# A minibinder against a Streptomyces methyltransferase

The surface covered by this binder combined a run of strands and loops with a neighbouring helical patch, offering exposed backbone, aromatic rings and scattered charges. It belongs to a class I SAM-dependent methyltransferase from Streptomyces. Every structure and binding effect described here is a computational prediction, not a measurement.

Target sequence: MVRHDVEAEREMWNRYAAAPKNNTGADREPVFEWTQWGSAHGPGIELLGAPVTVLDLGSGPGREAAYLAARGMEVTGIDLSPVMVEAAAKRWAATRELRFVCAEVITYLSASTKRWDAIYSSWGAVWFTDPEALLPLIAGHLSPGGRFVAAHAPAIPGAYGPQGTYGDGFKGRAHFHYRYAYTPRRWLSLMGRAGLVNPAAEVVPAPAAADVGTLLLTAQGA

Starting binder, 85 residues: MYRARRLSPEEAREVERLLEEWQRSGEMSESLRRFAEAILGIPLEEVKSSSSIPDPLRDLSDDGNSFVVSLAQDEDGRPLAYVER

A model of the two together, with the target as the first chain:
Amino acid sequence: MVRHDVEAEREMWNRYAAAPKNNTGADREPVFEWTQWGSAHGPGIELLGAPVTVLDLGSGPGREAAYLAARGMEVTGIDLSPVMVEAAAKRWAATRELRFVCAEVITYLSASTKRWDAIYSSWGAVWFTDPEALLPLIAGHLSPGGRFVAAHAPAIPGAYGPQGTYGDGFKGRAHFHYRYAYTPRRWLSLMGRAGLVNPAAEVVPAPAAADVGTLLLTAQGA
Amino acid sequence: MYRARRLSPEEAREVERLLEEWQRSGEMSESLRRFAEAILGIPLEEVKSSSSIPDPLRDLSDDGNSFVVSLAQDEDGRPLAYVER
Repeated sequence: MVRHDVEAEREMWNRYAAAPKNNTGADREPVFEWTQWGSAHGPGIELLGAPVTVLDLGSGPGREAAYLAARGMEVTGIDLSPVMVEAAAKRWAATRELRFVCAEVITYLSASTKRWDAIYSSWGAVWFTDPEALLPLIAGHLSPGGRFVAAHAPAIPGAYGPQGTYGDGFKGRAHFHYRYAYTPRRWLSLMGRAGLVNPAAEVVPAPAAADVGTLLLTAQGA
Repeated sequence: MYRARRLSPEEAREVERLLEEWQRSGEMSESLRRFAEAILGIPLEEVKSSSSIPDPLRDLSDDGNSFVVSLAQDEDGRPLAYVER
């Protein structure tokens, strides 16, 4: 099995972040959506409850974190890429109660004693990090009754487990990231074994039957 | 669209080696090219991204075309490669 090369993954995310289309998106306004199809095609921000403190795991351009901060939440965004963190911090410099930290999420949580009222990953770190390591850390850093939500791509049927993924546009060096793909049933089991309470896992269907839906994970702190 | 192939343990080690070499050197070997093309059923130069599953690697291409090669596991934990376009 291909070794998870975190430094190669950081380089890929730095290159991804260097393109304006990827660090600010096509829309410069804050937005919060779980699915790639927008809020009209699934549940929304209500899954987080009414948190005061929020942690965004794999915060990217920071549009979700900024959306929450504009609504009075205290938000910390964590991203592996220093290029992405710098771009997000600059873009959202005027937004109060919002900060971005460049860190690998296992390292960050392992060093923290803080608990958050909500921890979420919107196409962020959760599907790029070993859930057997990360989910127990998430469970240990939620306030009692705090909310965990993650959204990302479902597994390709028949292709599971940790995956070293390589790609390019035929223009030189391969770019690499490592991801974790499992069925909703397996994610449910992983969350329960990690100590998360009332776990749920489902694929929210895409608007068109031929398109891939969104895997949505929810649970609570004990 | 993706296509997958189960690998023997020896094939999995060789594919892993070829992928790591590609990542390090920046040059796709002929062996890795033939492997990917055998799975896809078309020459790599003819690949167009289908966007079936979002992946950040697709956004790194200037012309929007890419393919993704993954080393994964089947439902029994046996090594599997898939190529997605």

The binder's second strand paired with target Tyr160, Gly164 and Tyr166. Its first helix lay against target Tyr166, and its third against target Met12, Tyr16, His175 and His177. Each variant was compared with its parent, the best design up to that point.

## V47F and L80V

Binder Val47, in a loop, packed against target Phe170, while Leu80, in the third strand, grazed target Gly158 and Ala159. The variant showed a predicted gain in affinity and became the parent. Phe47 made no consistent target contact in this model, and Val80 remained peripheral, so the contacts did not explain the gain.

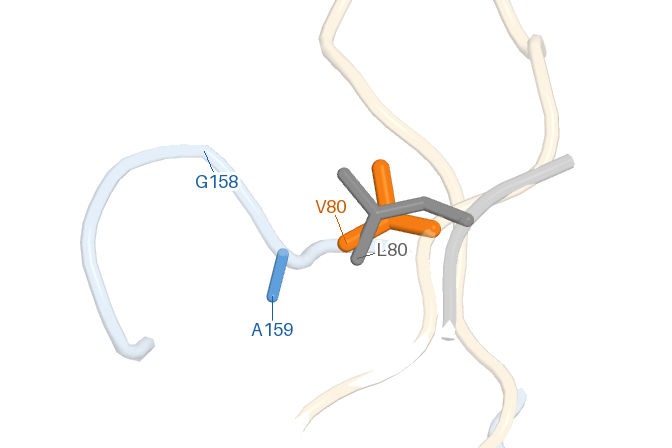
L80V near target Gly158 and Ala159, with the old side chain gray, the new one orange and target residues blue. Only one of the repeated predictions is pictured each time, with dashes for its possible hydrogen bonds; the discussion ignores those that don't recur across predictions.

## E20L and Q73I

Binder Glu20, in the first helix, brushed target Tyr166. Gln73, in the second strand, touched target Met1 and paired with the Tyr160 backbone. Modelled binding was essentially unaltered, and the parent stayed. Leu20 packed on target Tyr166, but binder Gln23 lost that ring, perhaps cancelling any benefit. Ile73 kept the backbone pairing and exchanged target Met1 for Gly161.

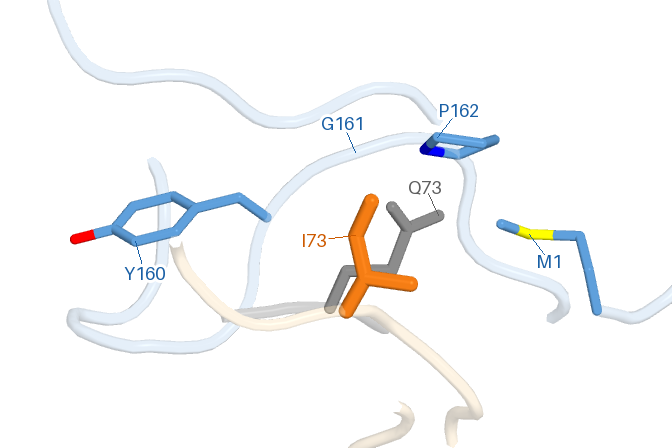
Q73I with target Met1, Tyr160, Gly161 and Pro162.

## Q23K and Q73R

Binder Gln23, in the first helix, rested on target Tyr166 and Phe176, and Gln73 lay against target Met1 and Tyr160. The binder bearing both mutations was predicted to engage the target more tightly and became the parent.

Lys23 kept the aromatic contacts, reached target Ala8 and formed a salt bridge with target Asp5. Binder Glu20 also gained a hydrogen bond to target Tyr166, and Asp59 a salt bridge to target Lys21. Arg73 merely preserved existing contacts, making lysine the likelier contributor, though it was not tested alone. Its hydrocarbon stem can lie on rings while its charged tip reaches an acid.

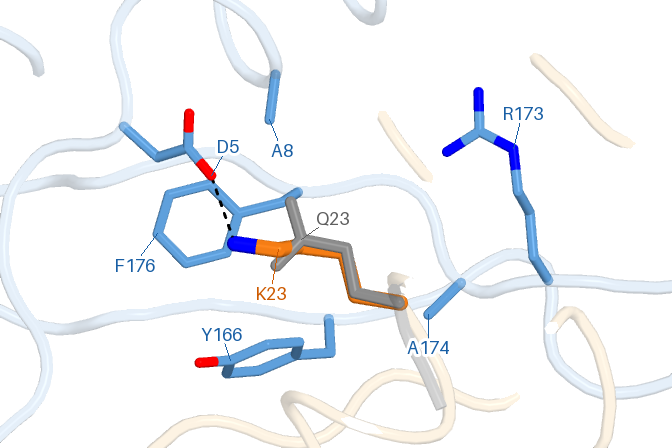
Q23K with target Asp5, Ala8, Tyr166 and Phe176.

## K23I and V69L

Binder Lys23 bridged to target Asp5, and Val69, in the second strand, paired with the target Tyr166 backbone. This variant was a weaker predicted hit and was dropped. Leu69 maintained the pairing. Ile23 still packed on target Tyr166 and Phe176 but lost Asp5 and Ala8, while binder Glu20 left Tyr166. Hydrophobic packing alone apparently could not replace lysine's reach and charge.

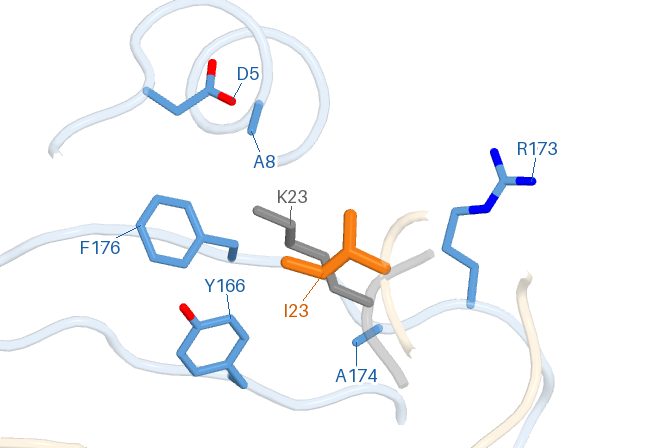
K23I with target Asp5, Ala8, Tyr166 and Phe176.

## L57I and F67Y

Binder Leu57, in the third helix, nestled among target Met12, Thr165, Tyr166, His175 and His177. Phe67, in the second strand, touched target Phe170. The calculation gave no appreciable change in affinity, so the parent was retained. Ile57 traded target Met12 for Gly167, and Tyr67 traded Phe170 for backbone hydrogen bonds with target Asp168. Similar side chains seemed tolerable at both sites.

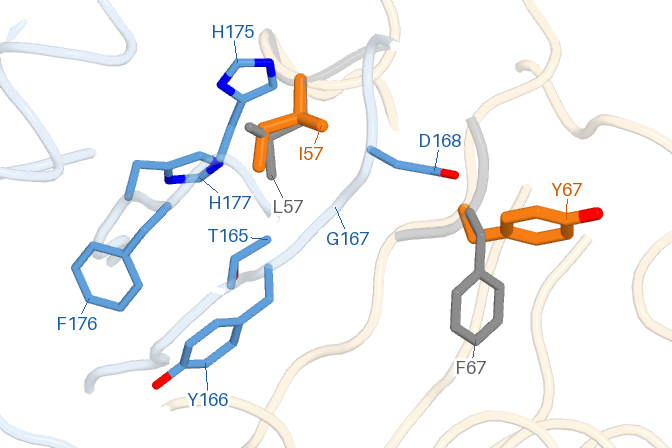
L57I and F67Y with target Thr165, Tyr166, Asp168, His175 and His177.

## L57D and D62E

Binder Leu57 filled the hollow beside target His175 and His177, whereas loop residue Asp62 had no lasting target contact. The model indicated impaired binding, and the variant was discarded. Neither new side chain held on to the target. The likely cost lay at position 57, where a short carboxylate, unfavorable to bury, replaced a well-packed hydrocarbon.

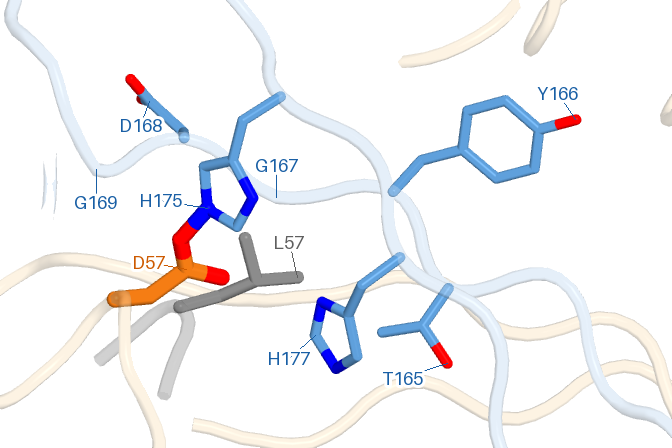
L57D with target Thr165, Tyr166, His175 and His177.

## D59S and L60W

In the third helix, binder Asp59 touched target Tyr16 and formed a salt bridge with Lys21, while Leu60 packed on target Met12, Arg15, Tyr16 and His175. The variant was predicted to bind far less tightly and was rejected. No reliable bound structure emerged. Tryptophan may have overfilled the leucine's space, and serine removed a charge, but their effects could not be separated.

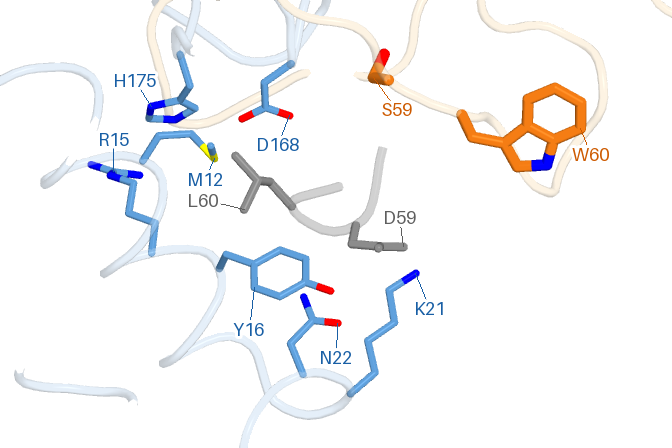
L60W and D59S laid onto the parent's pose, near target Met12, Arg15, Tyr16, Lys21 and His175.

## L19M and D63S

Binder Leu19, in the first helix, leaned on target Tyr166, and loop residue Asp63 made no regular target contact. The result was a much weaker predicted hit, and the parent stood. The model could not place this binder with confidence. Flexible methionine might pack less well, or Asp63 might have supported the binder's fold, but the contacts offered no clear explanation.

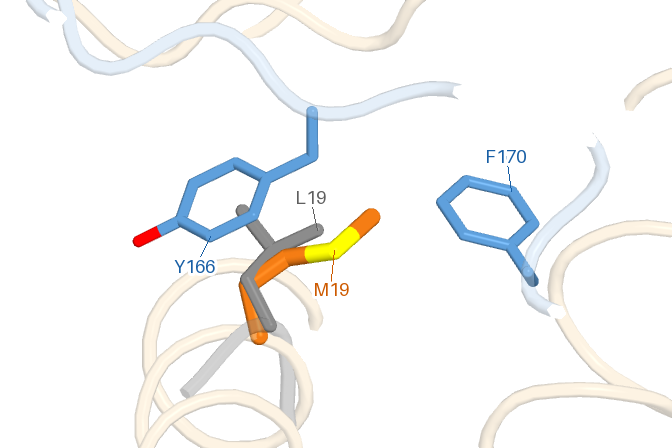
L19M with target Tyr166 and Phe170.

## E20S and K23Y

Binder Glu20 hydrogen-bonded to target Tyr166, although it sat near the like charge of target Asp5, the partner of binder Lys23. The variant suffered a large predicted loss in affinity and was set aside. Ser20 only skimmed the target, and Tyr23 packed on target Ala8, Tyr166, Ala174 and Phe176 without a salt bridge. Binder Trp22 and Gly26 also lost backbone bonds to target Ala174 and Arg173. Aromatic packing probably could not repay these polar losses.

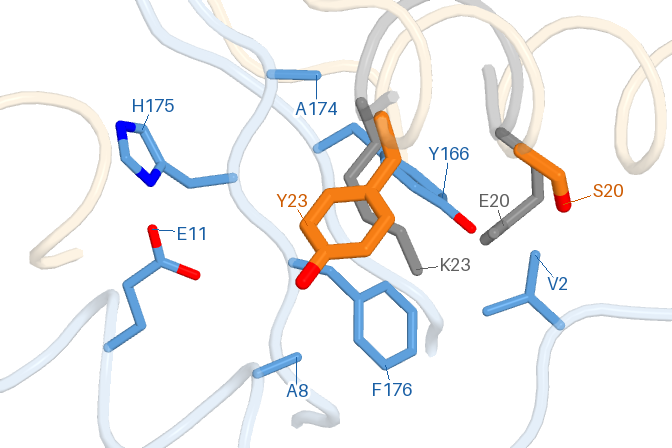
K23Y and E20S with target Val2, Ala8, Tyr166, Ala174 and Phe176.

## S66A and V68I

Binder Ser66, in a loop, lay at the fringe of target Asp168, and Val68, in the second strand, lightly touched target Thr165, Tyr166 and Gly167. Modelled binding improved, and this variant became the parent. Both new residues stayed marginal, and binder Asp59 lost its salt bridge to target Lys21. The contacts therefore left the gain unexplained, though better packing within the binder was possible.

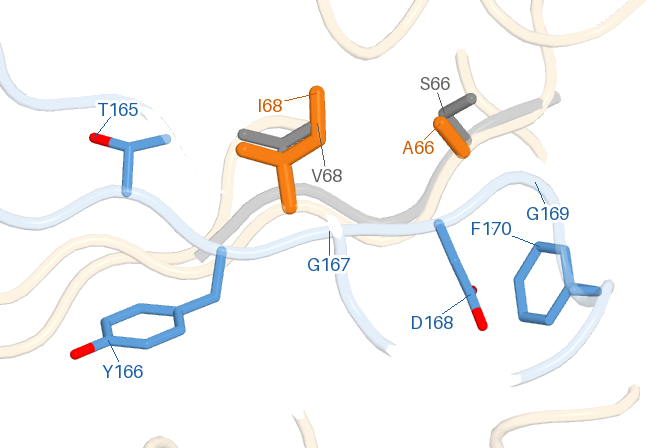
V68I and S66A along target Thr165 through Phe170.

## K23Q and R24K

Binder Lys23 joined target Asp5, Ala8, Tyr166 and Phe176, while its helical neighbour Arg24 just reached target Arg173. The variant was expected to engage the target less tightly and was not kept. Gln23 packed only on target Tyr166 and Ala174, Lys24 had no persistent contact, and binder Glu20 again left Tyr166. As with isoleucine and tyrosine, losing the salt bridge at position 23 plausibly contributed.

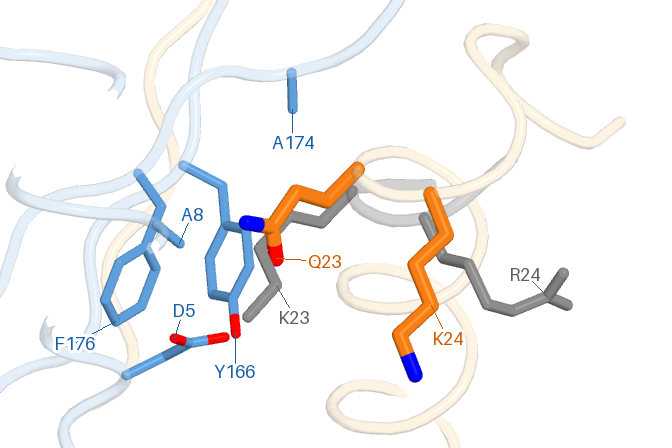
K23Q and R24K with target Asp5, Ala8, Tyr166, Ala174 and Phe176.

## E16D and D55V

Binder Glu16, in the first helix, touched target Val2. Loop residue Asp55 hydrogen-bonded to target His177 and formed a salt bridge with Arg179. The variant was a far weaker predicted hit and was abandoned. Its bound position was uncertain. Valine can make neither polar interaction, which suggested D55V as the main cause, although shortening Glu16 may also have mattered.

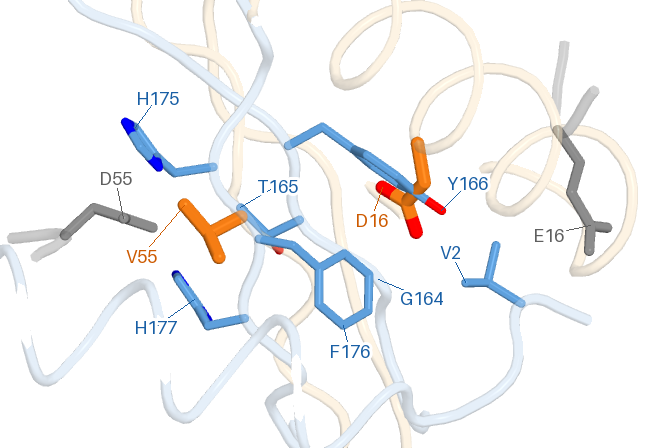
D55V and E16D laid onto the parent's pose, near target Val2, Tyr166, His175 and His177.

## L71W and Y82E

Binder Leu71, in the second strand, touched target Val2 and paired with Gly164. Tyr82, in the third, packed on target Ile156 and Ala159 and hydrogen-bonded to Gln163 and Arg179. Computed affinity fell, and the parent remained. Trp71 kept leucine's contacts, while Glu82 formed a salt bridge with target Arg179 but lost Gln163. The new charge pair perhaps could not replace tyrosine's ring and hydroxyl, though tryptophan's bulk was another possible cause.

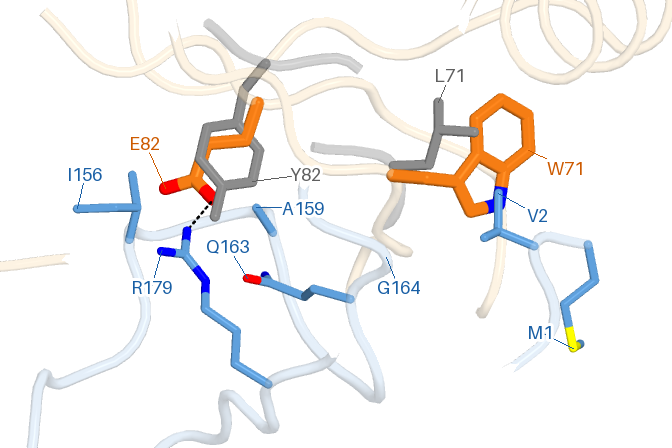
Y82E and L71W with target Val2, Ile156, Ala159, Gln163, Gly164 and Arg179.

## P56S and L71V

Binder Pro56 began the third helix against target Met12, Trp13, Tyr16 and His177, and Leu71 lay on target Val2. Predicted binding was severely impaired, and the variant was dropped. No trustworthy complex was obtained. Serine lacks proline's rigidity and nonpolar ring, both probably useful against this aromatic patch, and valine may have shortened the reach from position 71.

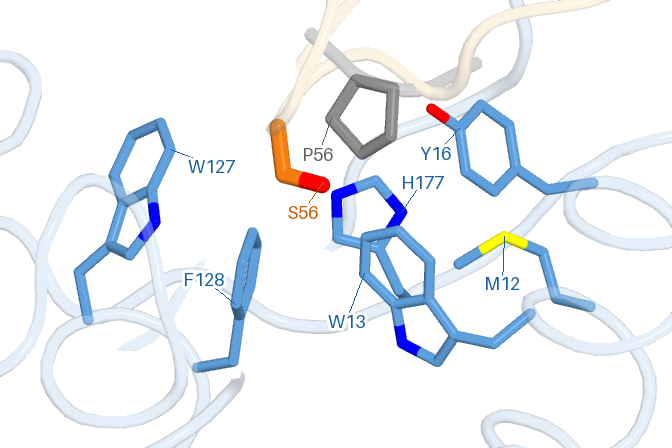
P56S with target Met12, Trp13, Tyr16 and His177.

## L57A and A66N

Binder Leu57 occupied the site between target Met12, Tyr166 and the two histidines, while Ala66 skirted target Asp168, Gly169 and Phe170. This binder was predicted to hold the target much less tightly and was rejected. Asn66 gained hydrogen bonds to the target backbone at Asp168 and Gly169, but Ala57 touched only target Gly167. Read alongside the isoleucine and aspartate variants, this suggested that position 57 needed hydrophobic bulk.

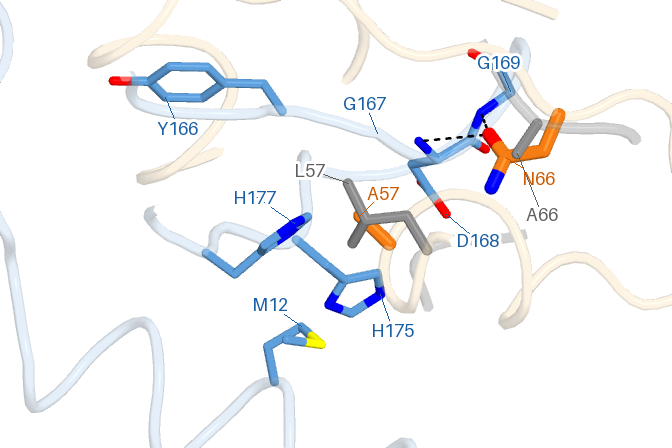
L57A and A66N with target Met12, Tyr166, Asp168, Gly169, His175 and His177.

## The resulting design

The best design carried Q23K, V47F, S66A, V68I, Q73R and L80V. It was predicted to bind far better than the start, with a confidently modelled interface in which binder Phe47 now packed on target Phe170.

Final sequence: MYRARRLSPEEAREVERLLEEWKRSGEMSESLRRFAEAILGIPLEEFKSSSSIPDPLRDLSDDGNAFIVSLARDEDGRPVAYVER

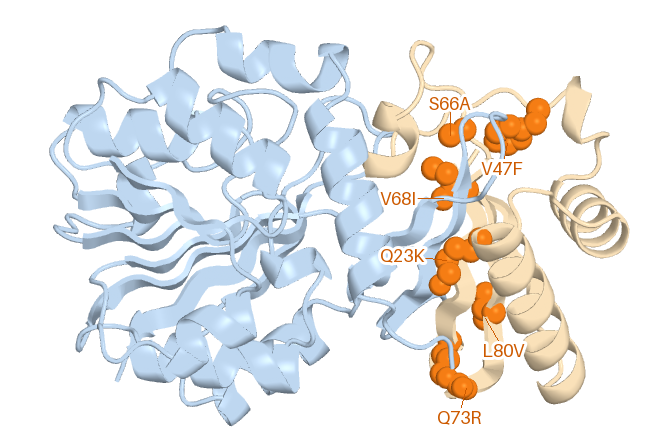
The final complex, with the target pale blue, the binder pale orange and side chains changed from the start as orange spheres.

## What this target wants from a binder

Because mutations came in pairs, individual preferences remained inferences. The predictions favored a binder strand pairing through positions 67, 69, 71 and 73 with target Asp168, Tyr166, Gly164 and Tyr160. Beside it, they favored a compact nonpolar cluster against target Met12, Tyr16, His175 and His177: proline at binder position 56, leucine or isoleucine at 57, and leucine at 60.

Around that core, the models preferred binder Lys23 reaching target Asp5, binder Leu19 and Glu20 against target Tyr166, binder Asp55 meeting target His177 and Arg179, and binder Tyr82 spanning target Ile156, Gln163 and Arg179.

The predictions argued against small or charged residues at binder position 57, uncharged replacements at 23 and 55, and, more tentatively, tryptophan at 60 or 71. An added salt bridge or hydrogen bond did not rescue variants that gave up established contacts.